The starting design is an 84-residue minibinder set against a DUF6878 domain-containing protein from Burkholderia. Its second and fourth helices lie along one target helix, while the end of its third reaches a neighboring pair of strands. All structures and outcomes here are computed predictions, not measurements.

Target: MSNPKADLSAIVLEHVHGAVASKYDELIAHTKATLLEAMATAGVVQCMISYAGFGDSGDVNDVHLTSQDGAPMSALGTVDIAVQDNRYVDGAWTASTGSKTMSISEALSYFADLVVNRYHPGFENNDGGSGEVYLEVDTSRVWNEHRDYYTESIYSEHDL

Starting design: MAKLLLKKLSGNLSDAEALEIIEEGIKYLFEMAQSPDPDFEKTKEQYKEVKDFAVYYFGEPMLEVFEYLKKILELFFGEEFEDV

In silico complex, binder last:
């Protein structure tokens, strides 16, 4: 006989995981739209954001911007990014959608973190990984390329 | 539980840690409902605490999940969880 209480708990946990995914999907969609608009206004045609992590240390998001001429560029200016604004007030947590002003570069790095947390959580653990997030203004195409690393060993020995 | 409360107050939780807290809280709710002499008021209180944390950390999508959980728990007790 199955354990119906265990089945119910597992079903509820599946819904929890779906809600977490929904949070990231919502933030990704909103931030994508905001960033594509900001990039267009700033004259940026393409962005590549690279990330890497290993040994439980993930972190360095390098933002690379390309102008219409194909040359590297920097973007000046800021954007307002919708974020979840949470506070502990009077013994209770409250949640609201707030806004945070970031440089365009900071917002692009934040966007890459959203993508990584959505699709590759924990990639920096064990053997680590690396990847890139791309945004193209003209096509509105946004995609992620990711690699998880693994370790092989080759045995040898030598008498001395 | 005291370790989880300290983490909540510190505000330095990763998404993975927050998810673990929520999962442990939900599992504990089902354990409370399965106990030989289940305590309705204590279970309702724990439900509210886990719900409030989950909504705080992961936002509005958690509301539907916790409405579903609430209905399941109400069936176990045969009573409604008012005000939660």
């Amino acid at each position: 006989m199955s354990n119906p209480k265990a089945d119910l708990s597992a079903i509820v946990l599946e819904h929890v995981h779906g809600a977490v995914a929904s949070k990231y999907d919502e933030l990704i969609a909103h931030t994508k739209a905001t960033l594509l608009e900001a990039m267009a206004t700033a004259g940026v045609v393409q962005c590549m954001i690279s990330y890497a992590g290993f040994g439980d240390s993930g972190d360095v998001n390098d933002v690379h911007l390309t102008s219409q001429d194909g040359a590297p560029m920097s973007a000046l200016g800021t954007v307002d990014i919708a974020v979840q604004d949470n506070r502990y007030v009077d013994g209770a947590w409250t949640a609201s959608t707030g806004s945070k002003t970031m440089s365009i570069s900071e917002a692009l790095s934040y966007f890459a973190d959203l993508v990584v947390n959505r699709y590759h959580p924990g990639f920096e653990n064990n053997d680590g990984g690396s990847g890139e997030v791309y945004l193209e203004v003209d096509t509105s195409r946004v995609w992620n390329e990711h690699r998880d690393y693994y370790t092989e060993s080759i045995y040898s020995e030598h008498d001395l | 539980m005291a370790k989880l409360l300290l983490k909540k107050l510190s505000g330095n939780l990763s998404d993975a840690e927050a998810l673990e807290i929520i999962e442990e809280g939900i599992k504990y709710l089902f354990e409370m409902a399965q106990s030989p002499d289940p305590d309705f008021e204590k279970t309702k209180e724990q439900y509210k605490e886990v719900k409030d944390f989950a909504v705080y950390y992961f936002g509005e999508p958690m509301l539907e999940v916790f409405e579903y959980l609430k209905k399941i728990l109400e069936l176990f007790f045969g009573e409604e969880f008012e005000d939660v």

Binder Ile22, Ile26, Phe30, Met62, Val65 and Leu69 cover a nonpolar stripe formed by target Leu8, Val12, Leu13 and Val16. Binder Tyr56 rests against target Asn86 and Trp93 on the strands. Each variant alters the running best, initially this design, and its substitutions are carried forward only if it improves on it.

Leu9→Lys + Ile26→Phe + Gln34→Glu + Phe58→His replaces residues that, respectively, graze target Trp93, cover Val12 and Leu13, meet Lys5, and lie against Val20 and Lys23. With these in place, predicted binding falls sharply. No reliable pose emerges. Phenylalanine may crowd the stripe, but no single substitution can be blamed.

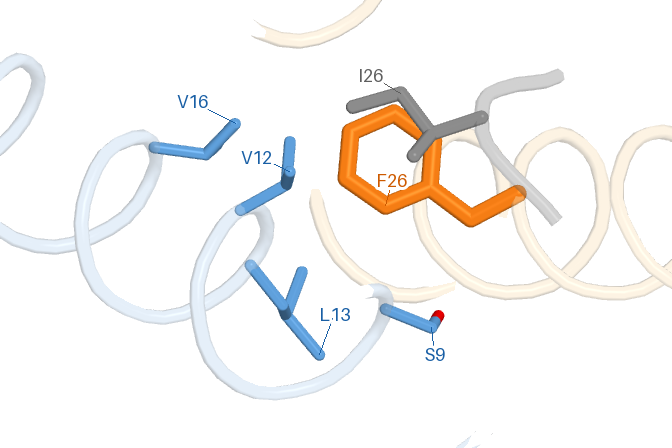
Ile26→Phe near target Ser9, Val12, Leu13 and Val16, with the old side chain gray, the new one orange and target residues blue. Only one of the repeated predictions is pictured each time, with dashes for its possible hydrogen bonds; the description keeps to bonds found in a majority of the models.

Leu9→Ala shortens a side chain that only brushes target Trp93. The variant is predicted to bind as well as the running best. Alanine makes no lasting contact, so the leucine's touch probably contributes little.

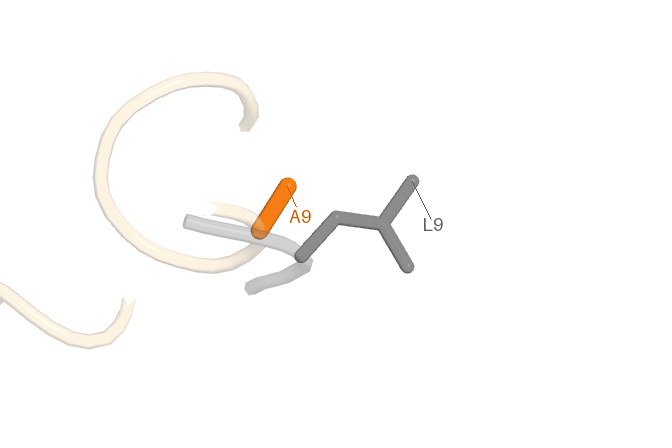
Leu9→Ala, with the old binder laid onto the new pose and no target residue close enough to draw.

Leu19→Tyr + Ile22→Phe + Pro61→Tyr puts rings where the binder meets target His17, Val16, and Ala19 and Ser22, respectively. With these introduced, predicted affinity drops steeply. The pose is too uncertain to read, though the combined bulk may keep the helices from seating.

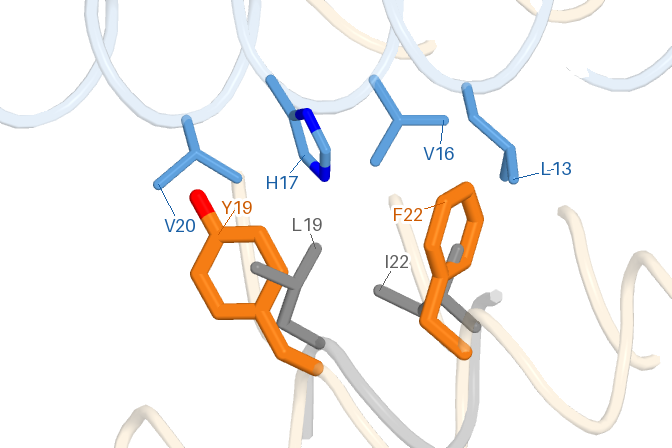
Leu19→Tyr + Ile22→Phe laid onto the earlier pose, near target Leu13, Val16, His17 and Val20.

Lys27→Arg + Tyr56→Phe + Pro61→Tyr changes a lysine skimming target Ser9 and Leu13, the tyrosine on Asn86 and Trp93, and the proline on Ala19 and Ser22. Predicted binding rises, making this the running best. Arg27 settles against target Leu13, and Phe56 keeps the ring contacts while losing a backbone hydrogen bond to Gln84. Tyr61 extends its reach to target Lys23 and hydrogen-bonds to Glu26. The broader coverage plausibly helps, and Tyr61 alone seems unlikely to explain the preceding loss.

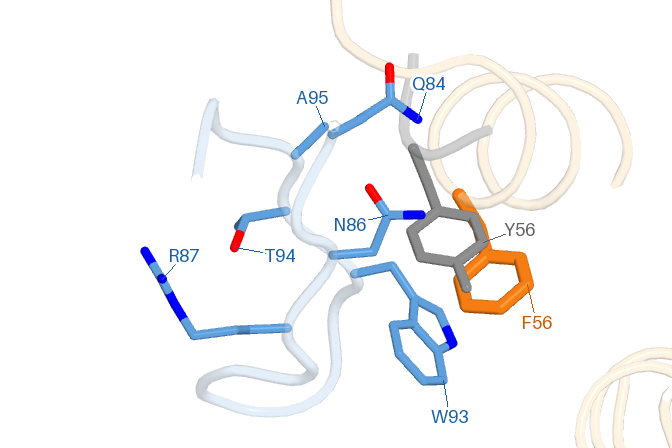
Tyr56→Phe beside target Gln84, Asn86 and Trp93.

Leu5→Ile + Phe58→Leu + Glu60→Ala alters light contacts with target Trp93 and Ala95, at positions 5 and 60, and the ring on Val20. The variant behaves as an equivalent binder in the prediction. Leu58 only skims target Val20, and backbone hydrogen bonds to Gln84 and Asn86 disappear. In possible compensation, binder Asp52 hydrogen-bonds to target Trp93, and binder Asp15 pairs with target Lys23.

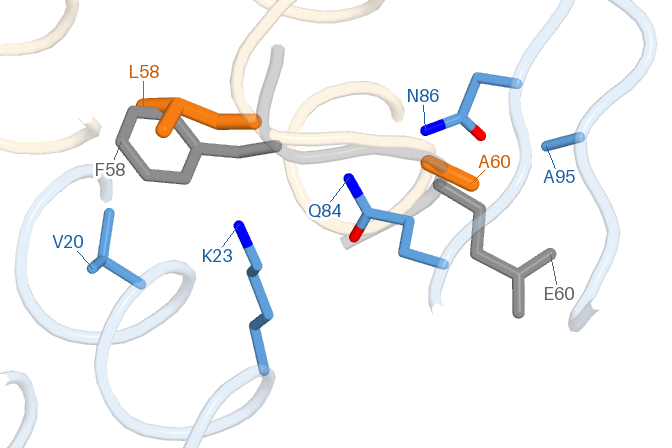
Phe58→Leu + Glu60→Ala near target Val20, Lys23, Gln84, Asn86 and Ala95.

Glu20→Lys + Ile26→Val + Asp39→Ser + Phe56→Tyr changes two acids without stable target contacts, trims the isoleucine on target Val12 and Leu13, and restores the tyrosine at Asn86 and Trp93. Computed affinity rises, and this becomes the running best. Val26 and Tyr56 keep those side-chain contacts, Lys20 and Ser39 add none, and binder Asp15 forms a salt bridge with target Lys23. The contacts do not clearly explain the gain.

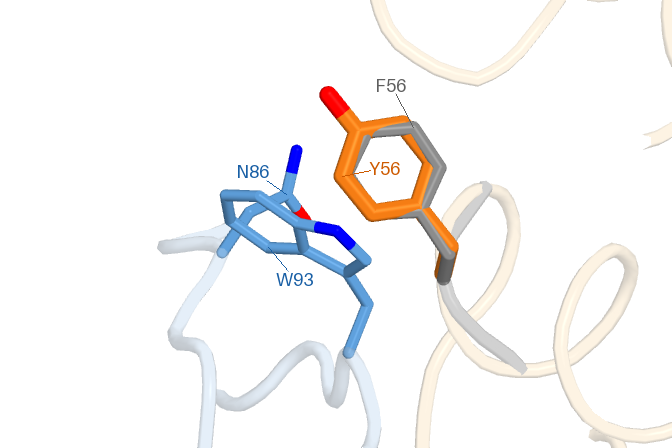
Phe56→Tyr beside target Asn86 and Trp93.

Phe30→Val removes a ring spanning target Leu8, Ser9 and Val12. With it in place, predicted binding stays level. Valine holds only Leu8, and other contacts with the stripe loosen, suggesting that this end has coverage to spare.

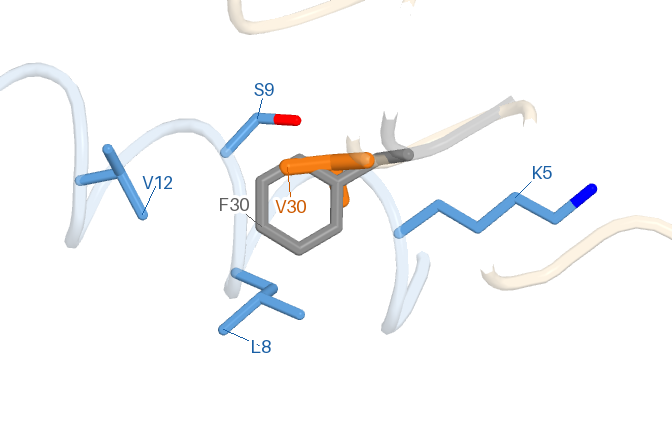
Phe30→Val near target Lys5, Leu8, Ser9 and Val12.

Phe30→Val + Val55→Ile + Tyr68→Leu repeats that change, enlarges a valine grazing target Trp93 and Ala95, and replaces a ring on Ile11, Val12 and His15. The modelled variant matches the running best. Val30 hardly reaches the target and Leu68 retains only His15, but Ile55 now leans on Trp93, perhaps offsetting those losses.

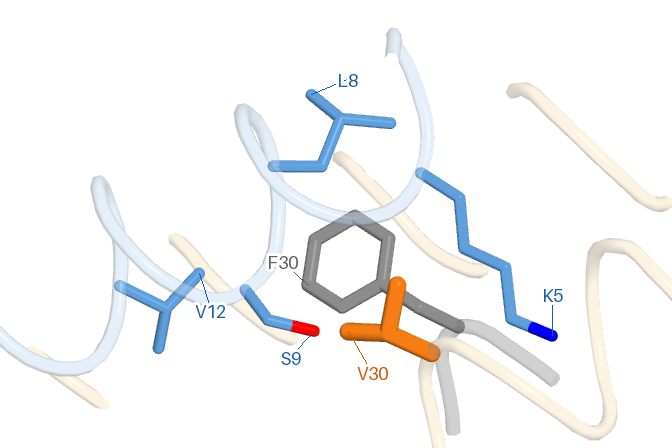
Phe30→Val, in the combined variant, near target Lys5, Leu8, Ser9 and Val12.

Tyr56→His swaps the ring against target Asn86 and Trp93 for a smaller, more polar one. Predicted affinity holds steady. Histidine just brushes Asn86, while binder Phe58 gains a backbone hydrogen bond to target Gln84. The tyrosine's contacts appear dispensable.

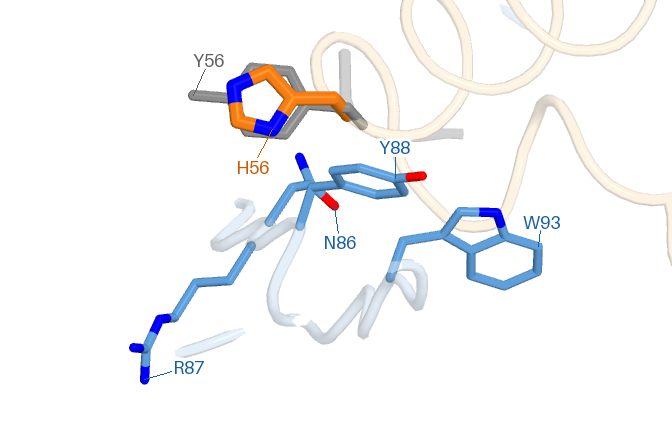
Tyr56→His near target Asn86, Tyr88 and Trp93.

Gln34→Leu replaces an amide lying against target Lys5. Computed binding stays level. Leucine keeps the contact, which probably needs no polar group.

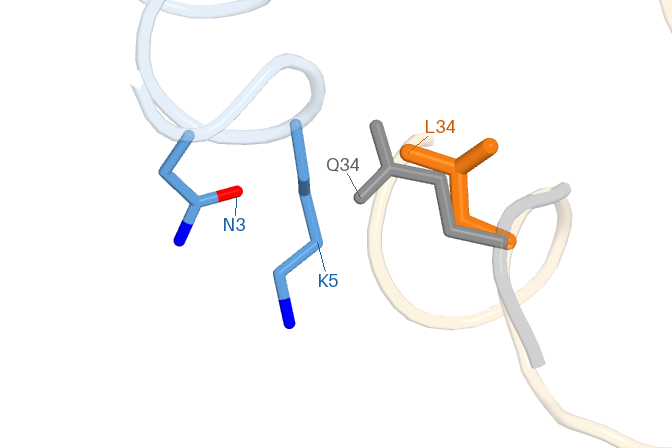
Gln34→Leu beside target Asn3 and Lys5.

Leu19→Thr + Asp52→Glu + Phe58→Tyr changes residues that respectively cover target His17, graze Trp93 and rest on Val20. The variant is predicted to be a weaker binder. Thr19 only skims His17 and Val20, Glu52 makes no stable contact, and Tyr58 lies against Val20 and Lys23. Lost nonpolar cover at position 19 is one possible cause.

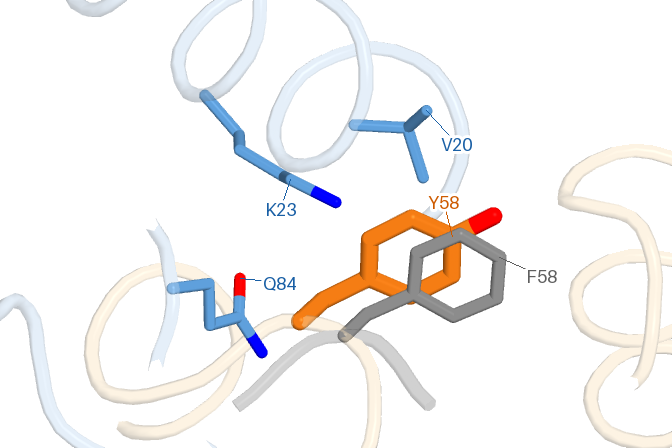
Phe58→Tyr near target Val20, Lys23 and Gln84.

Asp15→Ala removes a carboxylate that forms a salt bridge with target Lys23 and a hydrogen bond with Tyr24. With it introduced, predicted affinity rises, giving a new running best. Ala15 nestles against target Asn117, binder Ala16 meets target Pro121, and binder Phe58 gains target Lys23 and Tyr24. Burying a carboxylate means stripping away its water, a cost its polar partners may not have repaid. The small methyl group seems to allow a closer fit.

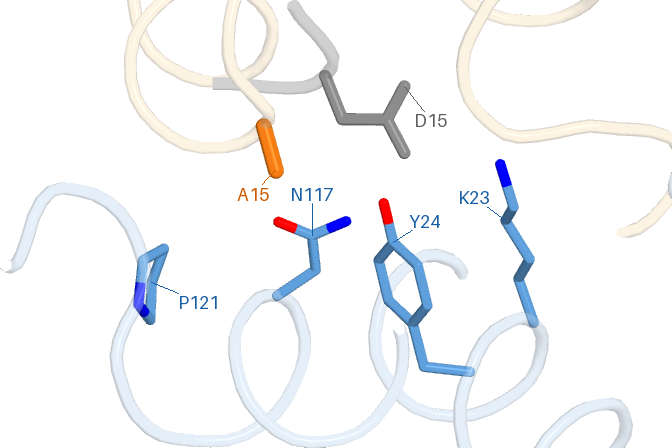
Asp15→Ala among target Lys23, Tyr24, Asn117 and Pro121.

Ala15→Tyr + Glu23→Val + Lys48→Glu + Glu60→Gln replaces the alanine on target Asn117, the hydrogen-bond partners of His17 and the Gly91 backbone, and an acid close to the like-charged Glu26. Predicted binding falls sharply. Tyr15 adds contacts with target Val20, Tyr24 and Pro121, and Gln60 removes the charge clash, but both hydrogen bonds vanish. Their loss, or crowding by the ring, could be responsible.

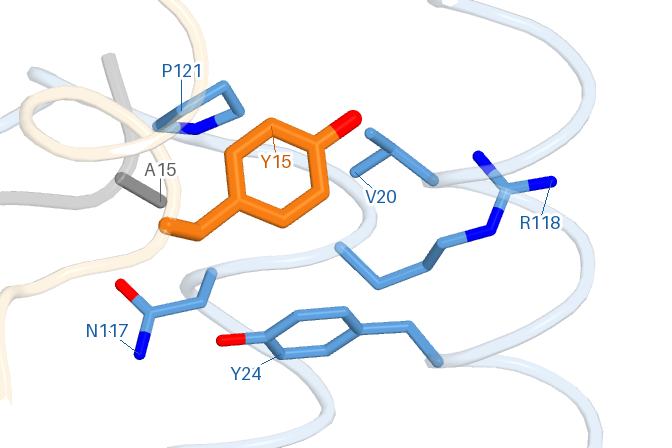
Ala15→Tyr among target Val20, Tyr24, Asn117 and Pro121.

Met1→Pro + Phe30→Val + Val55→Ile alters the free terminus, the ring over target Leu8, Ser9 and Val12, and a valine now on Thr94. The variant is expected to bind like the running best. Pro1 stays clear of the target, Val30 keeps only Leu8, and Ile55 retains Thr94. Binder Ile72 closes in on target Leu8, possibly compensating for the missing ring.

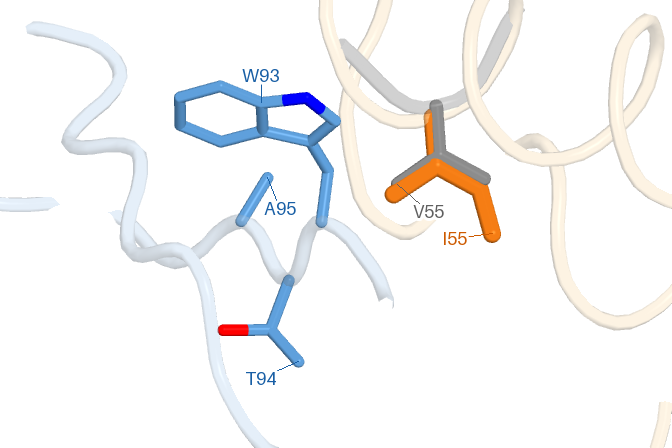
Val55→Ile near target Trp93, Thr94 and Ala95.

Ala15→Phe + Asp52→Gly + Tyr57→Leu + Ile72→Val changes the alanine on target Asn117, an acid skimming Gly91 to Trp93, a tyrosine with a backbone hydrogen bond to Lys23, and an isoleucine grazing Leu8 and Val12. Computed affinity drops steeply. Phe15 reaches target Val20, Tyr24 and Pro121, and Val72 meets Leu8, but hydrogen bonds to Lys23 and Gln84 are lost. A ring at position 15 again accompanies a large loss, although glycine may also destabilize the third helix.

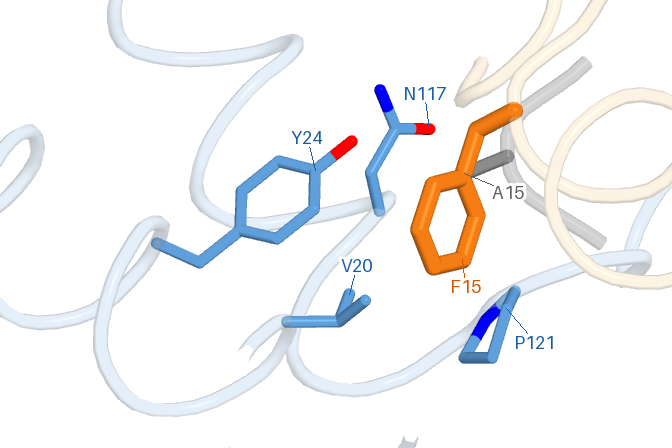
Ala15→Phe among target Val20, Tyr24, Asn117 and Pro121.

Glu23→Arg + Val55→Leu + Phe76→Trp replaces the glutamate touching target Leu13 and hydrogen-bonded to His17, the valine on Thr94 and the ring on Leu8. Predicted binding falls a long way. Arg23 touches both partners but lacks the hydrogen bond, Leu55 only grazes the strands, and Trp76 adds target Lys5. Both replacements of binder Glu23 accompany large losses, suggesting, without isolating, a role for its hydrogen bond.

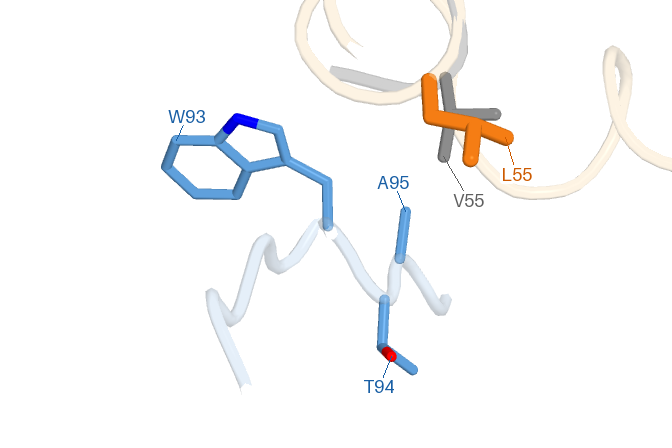
Val55→Leu near target Trp93, Thr94 and Ala95.

Ile22→Val + Asp52→Leu + Val65→Leu reshapes two side chains on target Val16, the one at position 65 also touching His15, and replaces the acid skimming Gly91 to Trp93. The variant is predicted to be a severely compromised binder. Val22 and Leu65 keep their partners, and Leu52 gains target Tyr88 and Trp93. However, binder Met62 leaves target Val16, and contacts with Thr94 and Asn86 lapse, hinting at a disturbed fit.

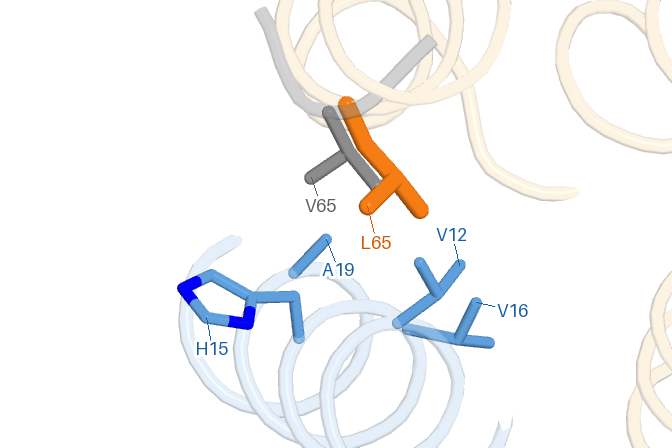
Val65→Leu near target Val12, His15, Val16 and Ala19.

The best design overall is the variant that introduces Asp15→Ala, which also carries Glu20→Lys + Ile26→Val + Lys27→Arg + Asp39→Ser + Pro61→Tyr. It is predicted to bind far better than the starting design, with a confidently modelled interface.

Final design: MAKLLLKKLSGNLSAAEALKIIEEGVRYLFEMAQSPDPSFEKTKEQYKEVKDFAVYYFGEYMLEVFEYLKKILELFFGEEFEDV

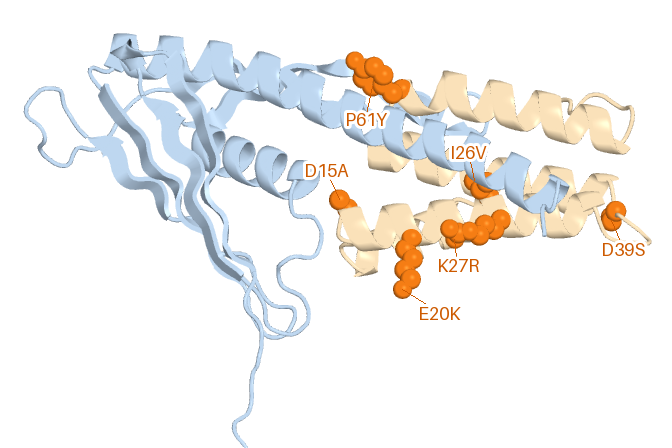
The final complex, with the target pale blue, the binder pale orange and side chains that differ from the start as orange spheres.

The predictions favor a close nonpolar fit over target Val12, Leu13 and Val16, supplied by binder Ile22, Val26, Met62, Val65 and Leu69. They favor a small, uncharged residue at binder position 15, beside target Asn117, the only gain traced to a single substitution. Around this core, the best design uses Leu19 and a hydrogen-bonding Glu23 at target His17, Arg27 along target Leu13, Phe58 over target Val20, Lys23 and Tyr24, and Tyr61 reaching target Glu26. Backbone hydrogen bonds to target Gln84 and Asn86 link it to the strands. Binder positions 9, 30, 34 and 56 are more forgiving, each accepting a substitution with little predicted effect.

The predictions discourage rings at binder positions 15, 19, 22 and 26, reshaping the side chains around target Val16, and giving up the hydrogen bond to His17, though these warnings all come from combined substitutions. On this target they appear to reward a good fit more than added bulk or an extra salt bridge.